# Walking the interface of a minibinder for the response regulator Rrp-1

The target is the response regulatory protein Rrp-1 from an unclassified *Marinomonas*.

Target sequence: MKNNQKVLIIDDDKNSLQILGNFLRDEFEISCAQTGIQGIRKAELYQPDLILLDLLMPYMSGLDTLSQLKKISATKHIPILILYSDTYRKEAYLAIEKGAYDCIRKPFDYLVIETRVKNALNPPAKFNIEESKITIP

Starting binder, 63 residues: MRTIEEVKEELIEFLEENGINYKVRPTPGGTRIIPDFSEDIDDEIFDEADELVEESNELLLLV

Predicted structure:
């Protein structure tokens, strides 16, 4: 059976796009964008089932791109996985608070990417599984 | 060789001792503890919490 789920990868680094595409193309339909603006347009046009979004991009950052995707009616429900390097650890946590589903620290291998993508495509919320917030007094 | 339960327990104790809010998120591979760093946090506290989070995430991949 063919898997027809679509993954959009937004990353300005062509090597990153090639590596991620090679990890995923056997199982998913892959689209790529090299800027946040191009990524938003492609998300609206192609309606991917999941977005991989790099935090560090020129002109429009990954956090700005995330914020725009979560504001747009046609794209706000698409799960977004953030890719980040060690220098952006705090921004990755902020991305979760802004609606990203998960974050993946670089460097990563096939197993990490495959696992995180599959988790995001089958989120527990679909079956009334809730995350808890614990507030410390 | 620590278990995921031991690392999560240490992470939770650390977050609670330092007044850091957190989420408990179920995933198919197990539960994840996600600290809330939206408030200003001492860099040393952030670094230690982040290291524990990464250790717990790595252990989740082994199960």
């Amino acid at each position: 059976m063919k898997n027809n789920q679509k993954v959009l990868i937004i990353d300005d680094d062509k090597n990153s796009l090639q590596i991620l595409g090679n990890f995923l193309r056997d199982e998913f339909e892959i689209s790529c964008a090299q800027t946040g603006i191009q990524g938003i347009r492609k998300a609206e046009l192609y309606q991917p089932d999941l977005i991989l979004l790099d935090l560090l991009m020129p002109y429009m950052s990954g956090l700005d791109t995330l914020s725009q995707l979560k504001k747009i009616s046609a794209t706000k429900h698409i799960p977004i996985l953030i890719l980040y390097s060690d220098t952006y650890r705090k921004e990755a946590y902020l991305a979760i608070e802004k609606g990203a589903y998960d974050c993946i620290r670089k460097p990563f291998d096939y197993l990490v990417i495959e696992t995180r993508v599959k988790n995001a495509l089958n989120p527990p919320a679909k079956f009334n599984i809730e995350e808890s917030k614990i507030t410390i007094p | 060789m620590r278990t995921i339960e031991e690392v999560k327990e240490e992470l939770i104790e650390f977050l609670e001792e330092n007044g850091i809010n957190y989420k408990v998120r179920p995933t198919p591979g197990g539960t994840r503890i996600i600290p809330d760093f939206s408030e200003d946090i001492d860099d040393e506290i952030f670094d230690e919490a982040d290291e524990l989070v990464e250790e717990s995430n790595e252990l989740l991949l082994l199960v």

All the structures here are modelled, and each reported effect rests on how a structure prediction model scores the interface, not on a measurement.

## Serine in place of Asp36

The starting design is the first reference, and this mutant changes one loop residue of the binder. Against the target, the Ser36 mutant is predicted to perform better than the reference. Asp36 lies against the target's Glu97, so two negative charges sit close together. Ser36 is smaller and uncharged, and it forms a hydrogen bond with Glu97. The likely reason for the gain is that a repulsion gives way to a polar contact. Ser36 is carried forward, and this mutant becomes the reference.

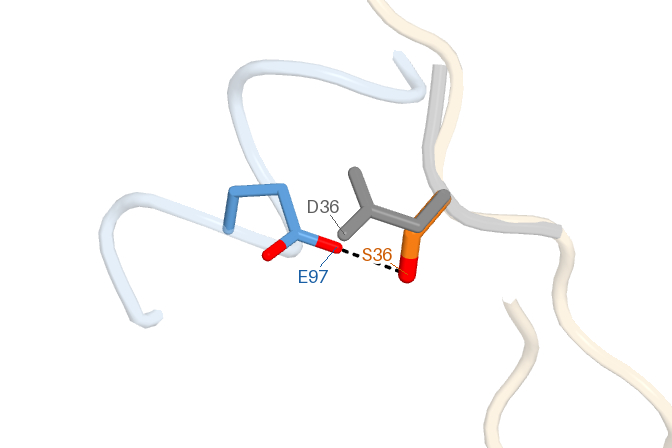
Serine (orange) in place of Asp36 (gray), beside Glu97 of the target (blue). Dashes in these pictures mark polar contacts in a single prediction; the text follows the consensus of the predictions, so the two can differ.

## Threonine in place of Val24, with valine in place of Phe37

This mutant carries two substitutions, one in the binder's first strand and one in a loop. Modeling suggests that, with both in place, the binder loses a great deal of affinity for the target. Val24 pairs backbone to backbone with the target's Ser132, whereas Thr24 hydrogen-bonds to Glu131 and rests against it. Val37 still meets Tyr93, as Phe37 does, and adds a backbone pairing there. The whole binder shifts, however, and Asn21 and Tyr22 lose their contacts with the end of the target chain. Disrupted strand pairing may explain the drop, but the two substitutions cannot be separated. The reference stays as it was.

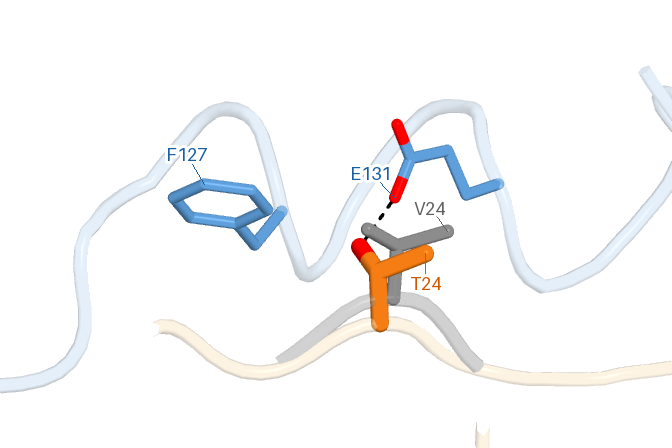
Threonine in place of Val24, with the old binder laid onto the new pose, near Phe127 and Glu131 of the target.

## Leucine in place of Glu54

Glu54 sits on the binder's second helix. As for leucine at this position, the binder ends up binding worse, according to the prediction. In the reference, Glu54 lies against the target's Arg105, a partner of opposite charge. Leu54 only grazes Arg105 and Tyr84. Nearby, Asp50 also loses its salt bridge with Arg105. A plausible reason is that leucine offers this arginine no negative charge. The substitution is dropped.

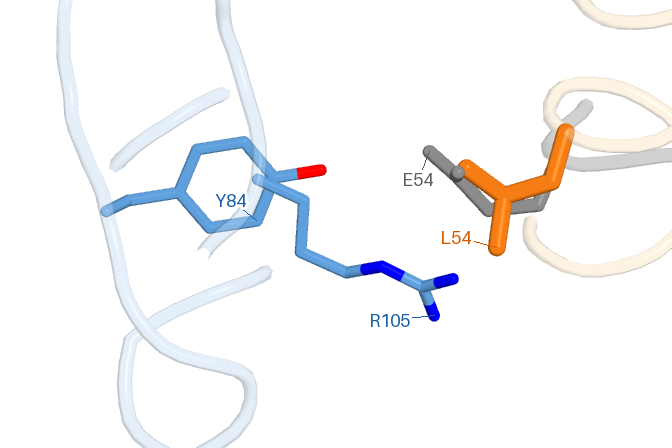
Leucine in place of Glu54, near Tyr84 and Arg105 of the target.

## Arginine in place of Glu16

This substitution is on the binder's first helix. Predicted affinity with Arg16 stands below that of the reference. Glu16 rests against Ile136, close to the end of the target chain, while Arg16 finds no lasting partner on the target. The neighbouring strand suffers too: Tyr22 loses its backbone pairing with Ile134, and Lys23 loses its salt bridge with Glu131. The weaker hold on this end of the target probably accounts for the loss. Glu16 stays in the reference.

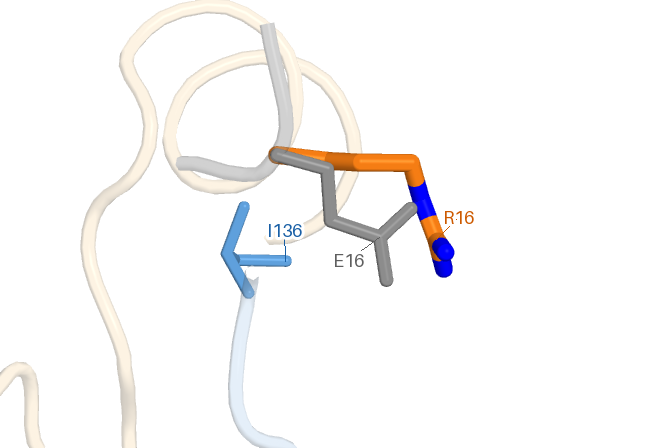
Arginine in place of Glu16, near Ile136 of the target.

## Glycine in place of Pro28, with histidine in place of Arg32

Two substitutions arrive together, one in a loop and one in the binder's second strand. Against the target, this double mutant is predicted to perform far worse than the reference. Pro28 packs against Asn119 of the target. Arg32 makes a salt bridge with Asp102, although the target's Arg116, a like charge, is also close. The model does not settle on a reliable pose for the mutant, so its new contacts cannot be read. Histidine is usually a weaker positive charge than arginine, which may matter opposite Asp102, but glycine could be equally to blame. Neither substitution is kept.

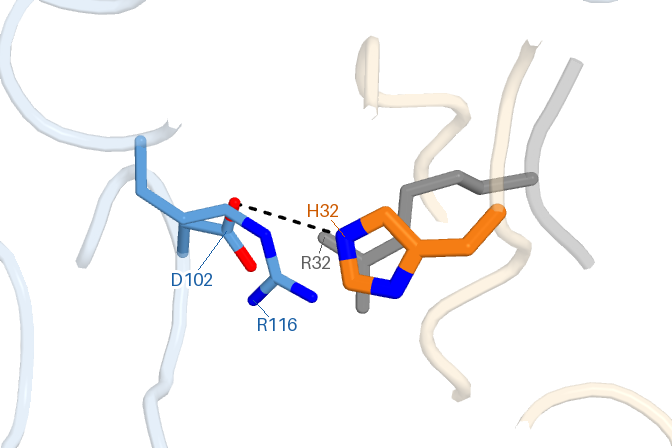
Histidine in place of Arg32, near Asp102 and Arg116 of the target.

## Lysine in place of Asp50

Asp50 is on the second helix, facing the target. Modeling suggests that, upon this substitution, the binder loses a great deal of affinity. In the reference, Asp50 forms salt bridges with Arg89 and Arg105, and it both hydrogen-bonds to Tyr93 and packs against it. No trustworthy pose emerges for the lysine mutant. The likely trouble is charge, because lysine places a positive group where the target already presents two arginines. Asp50 remains in the reference.

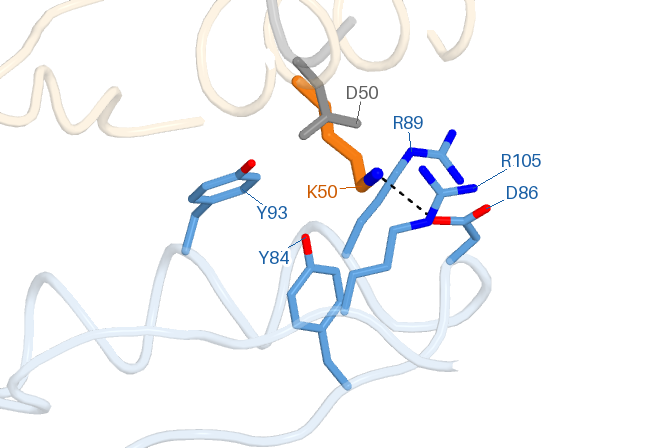
Lysine in place of Asp50, near Tyr84, Asp86, Arg89, Tyr93 and Arg105 of the target.

## Asparagine in place of Arg25

Arg25 lies in the first strand. As for asparagine here, the binder ends up binding far worse, by prediction. The side chain of Arg25 hydrogen-bonds to the backbone of Tyr101, packs against Tyr101 and Glu131, and forms a salt bridge with Glu131. Asn25 keeps only the hydrogen bond to the Tyr101 backbone. The pose also shifts, and Glu16 and Asn21 lose their places at the end of the target chain. Asparagine is shorter and uncharged, so it probably cannot replace what arginine does beside Glu131. The reference is unchanged.

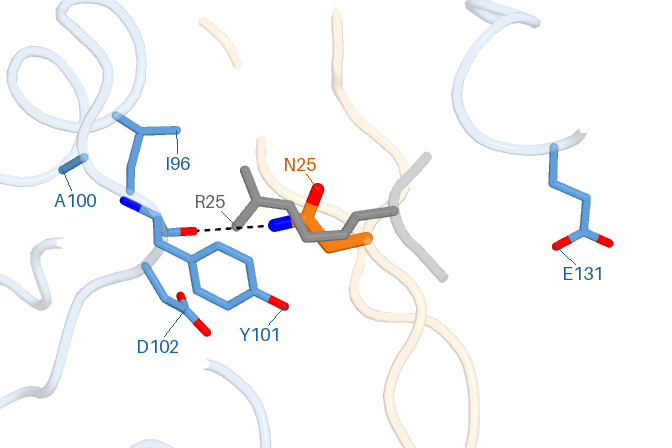
Asparagine in place of Arg25, near Ile96, Ala100, Tyr101, Asp102 and Glu131 of the target.

## Tyrosine in place of Phe46

Phe46 is a second-helix residue, packed against Arg89, Lys90 and Tyr93 of the target. Predicted affinity with Tyr46 stands far below that of the reference. The two side chains differ by a single hydroxyl group, which makes the size of the drop striking. One possibility is that this polar group is poorly accommodated in the packed site. The mutant has no dependable pose, though, so the contacts cannot confirm it. Phe46 is retained.

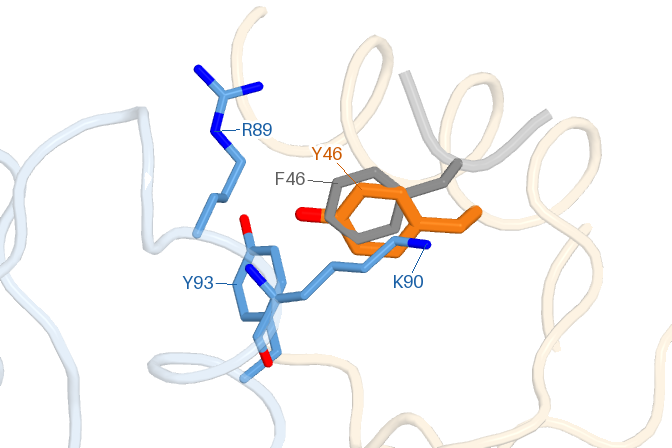
Tyrosine in place of Phe46, near Arg89, Lys90 and Tyr93 of the target.

## Tryptophan in place of Asp50

Here position 50 receives a large aromatic residue instead of a charged one. Against the target, the Trp50 mutant is predicted to perform worse than the reference. Trp50 does find contacts: it packs against Arg89, Tyr93 and Cys103, and it hydrogen-bonds to Tyr84. It gives up Asp50's salt bridges with Arg89 and Arg105 and its hydrogen bond to Tyr93. Elsewhere, Ser36 loses its hydrogen bond to Glu97. The added packing apparently does not make up for the missing negative charge. Asp50 stays.

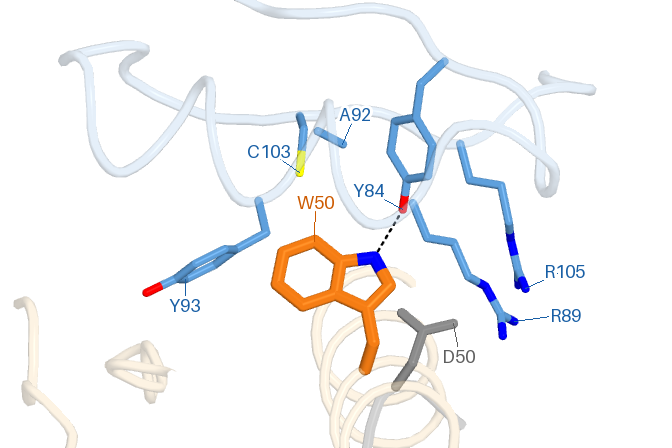
Tryptophan in place of Asp50, near Tyr84, Arg89, Ala92, Tyr93, Cys103 and Arg105 of the target.

## Arginine in place of Lys23, with glutamine in place of Gly29

This mutant pairs a first-strand substitution with one in the following loop. Modeling suggests that, with both, the binder gains affinity for the target. Arg23 keeps the salt bridges that Lys23 makes with Glu97 and Glu131, and it now sits close to the target's Lys133, a like charge. Gly29 has no lasting contact, whereas Gln29 packs against Thr115 and hydrogen-bonds to Asn119. The new favourable contacts are at position 29, which hints at a contribution from glutamine, but the pair is tested only as a pair. Both substitutions are carried forward, and this mutant becomes the reference.

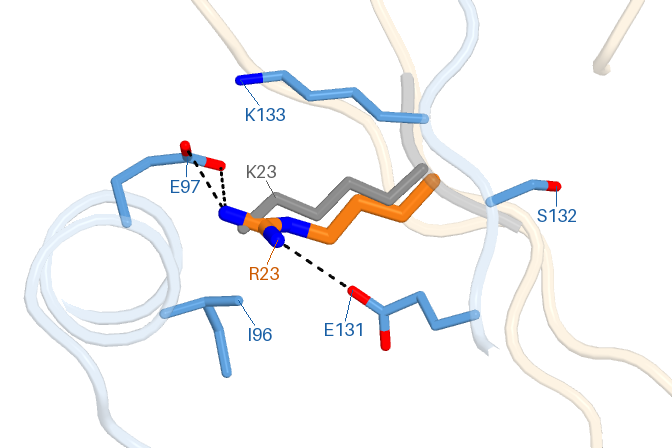
Arginine in place of Lys23, near Ile96, Glu97, Glu131, Ser132 and Lys133 of the target.

## Tyrosine in place of Ile41

Ile41 is a loop residue at the margin of the interface. As for tyrosine here, the binder ends up binding worse, according to the prediction. Ile41 merely brushes Lys90 of the target, and Tyr41 has no settled contact at all. Losing so slight a touch does not really explain the result, and the contacts offer no better reason. The substitution is not kept.

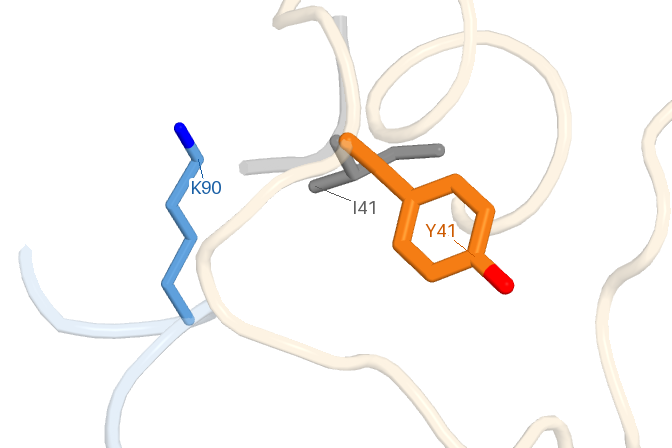
Tyrosine in place of Ile41, near Lys90 of the target.

## Arginine in place of Val24

Position 24 is now changed on its own. Predicted affinity with Arg24 stands about level with that of the reference. The backbone pairing with Ser132 survives, and the longer side chain packs against Ile134. With that pairing intact, the position seems to accept a very different side chain. The mutant offers no clear gain, so the reference keeps Val24.

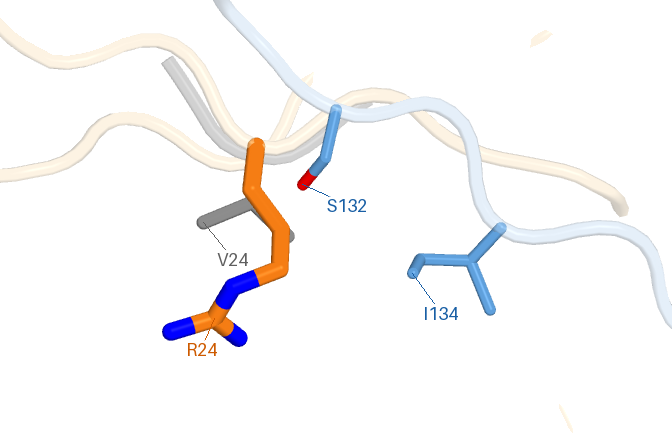
Arginine in place of Val24, near Ser132 and Ile134 of the target.

## Aspartate in place of Gln29, with leucine in place of Phe37

Two loop positions change together. Against the target, this double mutant is predicted to perform far worse than the reference. Asp29 comes only marginally near Thr115 and Asn119, where Gln29 packs and hydrogen-bonds. Leu37 still packs against Tyr93, as Phe37 does, though without an aromatic ring. Leu61, at the far end of the second helix, loses its contact with Val112. The weakened contacts around position 29 may contribute, but the leucine cannot be cleared. Neither substitution is kept.

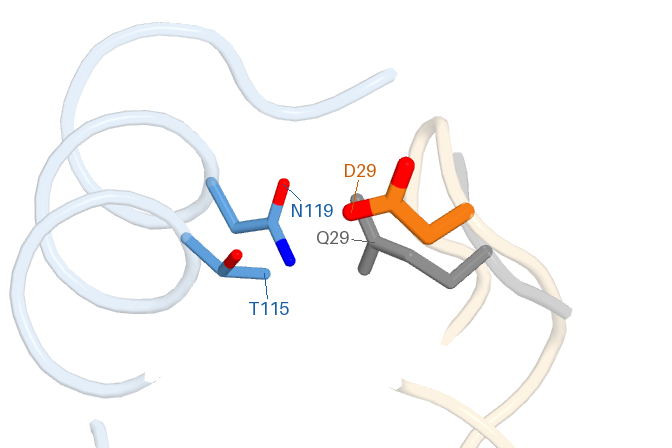
Aspartate in place of Gln29, near Thr115 and Asn119 of the target.

## Leucine in place of Arg25, with glutamate in place of Arg32

Both substitutions remove a positive charge from the binder's strands. Modeling suggests that, with both, the binder loses a great deal of affinity. Arg25 serves Tyr101 and Glu131, while Arg32 pairs with Asp102. Leu25 has no charge to offer Glu131, and Glu32 would set a negative charge facing the negative Asp102. That mismatch is a reasonable explanation, but no reliable pose is available and the shares of the two are unknown. Both arginines stay.

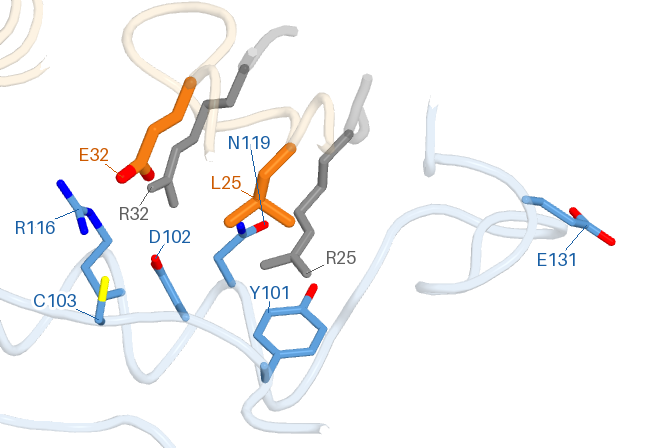
Leucine in place of Arg25 and glutamate in place of Arg32, near Tyr101, Asp102, Cys103, Arg116, Asn119 and Glu131 of the target.

## Isoleucine in place of Phe46

Position 46 now receives a greasy side chain with no ring. As for isoleucine here, the binder ends up binding worse, by prediction. Ile46 still packs against Arg89 and Lys90 but no longer reaches Tyr93. Glu54 also loses its salt bridge with Arg105. The smaller, non-aromatic side chain probably fills the site less well than phenylalanine. Phe46 is kept.

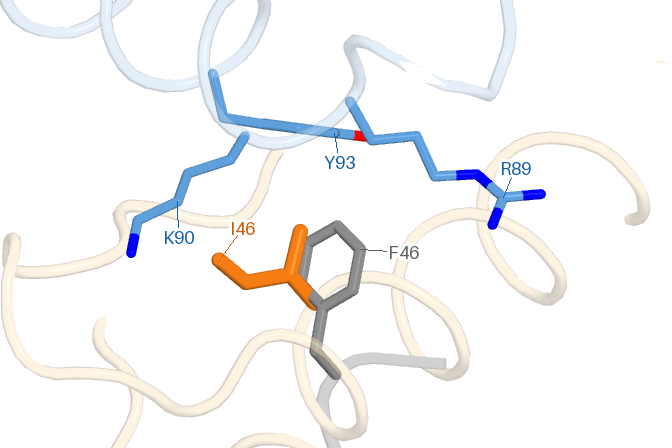
Isoleucine in place of Phe46, near Arg89, Lys90 and Tyr93 of the target.

## Lysine in place of Arg25, with alanine in place of Glu51

The first substitution swaps one positive residue for another, and the second is on the second helix. Predicted affinity with both stands about level with that of the reference. Lys25 keeps the hydrogen bond to the Tyr101 backbone and the packing against Tyr101 and Glu131, though the salt bridge with Glu131 no longer appears. Position 51 has no settled target contact before or after. Retaining a long, positive side chain at position 25 may be what preserves the interface. The reference does not change.

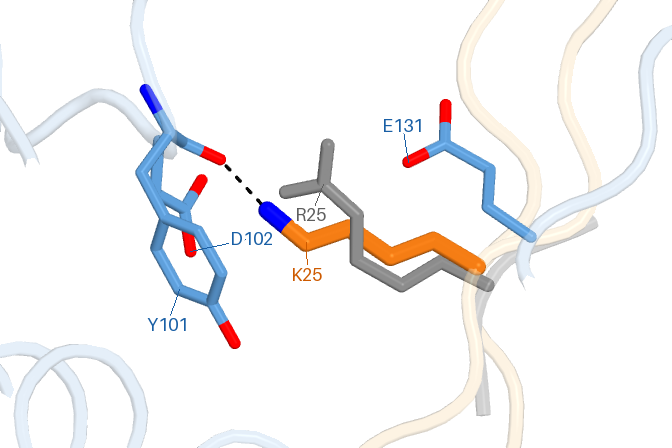
Lysine in place of Arg25, near Tyr101, Asp102 and Glu131 of the target.

## Serine in place of Thr27, with isoleucine in place of Val53

These are two conservative substitutions, one in the first strand and one on the second helix. Against the target, this double mutant is predicted to perform far worse than the reference. Ser27 skims Asn119 just as Thr27 does. Ile53 packs against Tyr93, which Val53 scarcely reaches, while Pro35 loses its own contact with Tyr93. These changes do not explain so large a drop, and the two substitutions are not separated. Thr27 and Val53 remain.

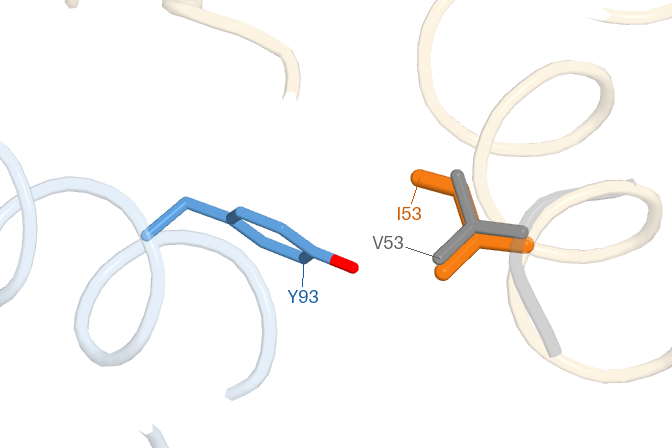
Isoleucine in place of Val53, near Tyr93 of the target.

## Lysine in place of Arg25 alone

This mutant isolates the lysine at position 25, leaving Glu51 in place. Modeling suggests that, upon this substitution, the binder roughly retains its affinity for the target. Lys25 makes the same contacts as in the earlier pair: the Tyr101 backbone hydrogen bond and the packing against Tyr101 and Glu131, without the salt bridge. Lysine by itself is therefore tolerated, probably because it keeps the length and positive charge. Arg25 stays in the reference.

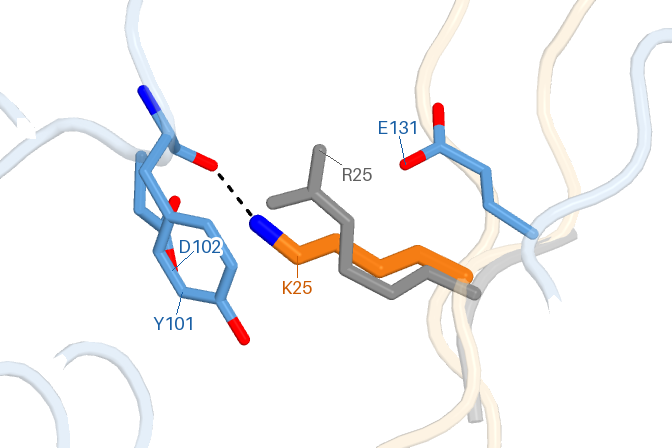
Lysine in place of Arg25 as a single substitution, near Tyr101, Asp102 and Glu131 of the target.

## The best design

The overall best is the mutant that adds Arg23 and Gln29 to Ser36. It is predicted to bind far better than the starting design.

Final binder: MRTIEEVKEELIEFLEENGINYRVRPTPQGTRIIPSFSEDIDDEIFDEADELVEESNELLLLV

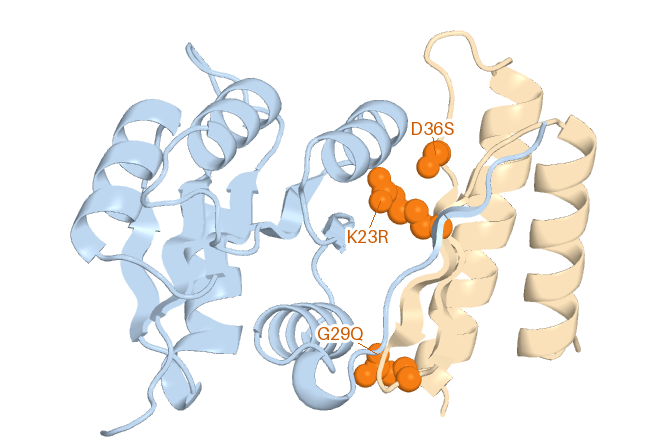
The whole final complex, with the target pale blue, the binder pale orange and the side chains that differ from the start shown as orange spheres.

## What this target wants from a binder

The predictions favor a binder that matches charge closely. On the second helix, position 50 should be acidic to face Arg89 and Arg105; lysine and tryptophan both lose there. Position 54 likewise favors glutamate over leucine beside Arg105. Position 46 wants phenylalanine, since neither tyrosine nor isoleucine replaces it.

On the first strand, position 25 needs a long, positive side chain near Tyr101 and Glu131. Arginine and lysine both serve, but asparagine does not. Position 24 tolerates arginine while its backbone pairing with Ser132 holds. Glu16 is preferred to arginine near Ile136.

Beside Glu97, a small polar serine at position 36 is favored over aspartate. Arginine at position 23 and glutamine at position 29 are favored together, with their separate shares unknown. Arg32 looks suited to Asp102, but it is changed only alongside other residues, so its importance is likely, not shown. The same caution applies to Phe37 and Pro28.

What to avoid is clearest for charge: a negative residue against Glu97, or a positive one against Arg89 and Arg105. Mild-looking changes also deserve care, as the losses with Tyr41 and with the Ser27 and Ile53 pair show, because the visible contacts do not always foretell the result.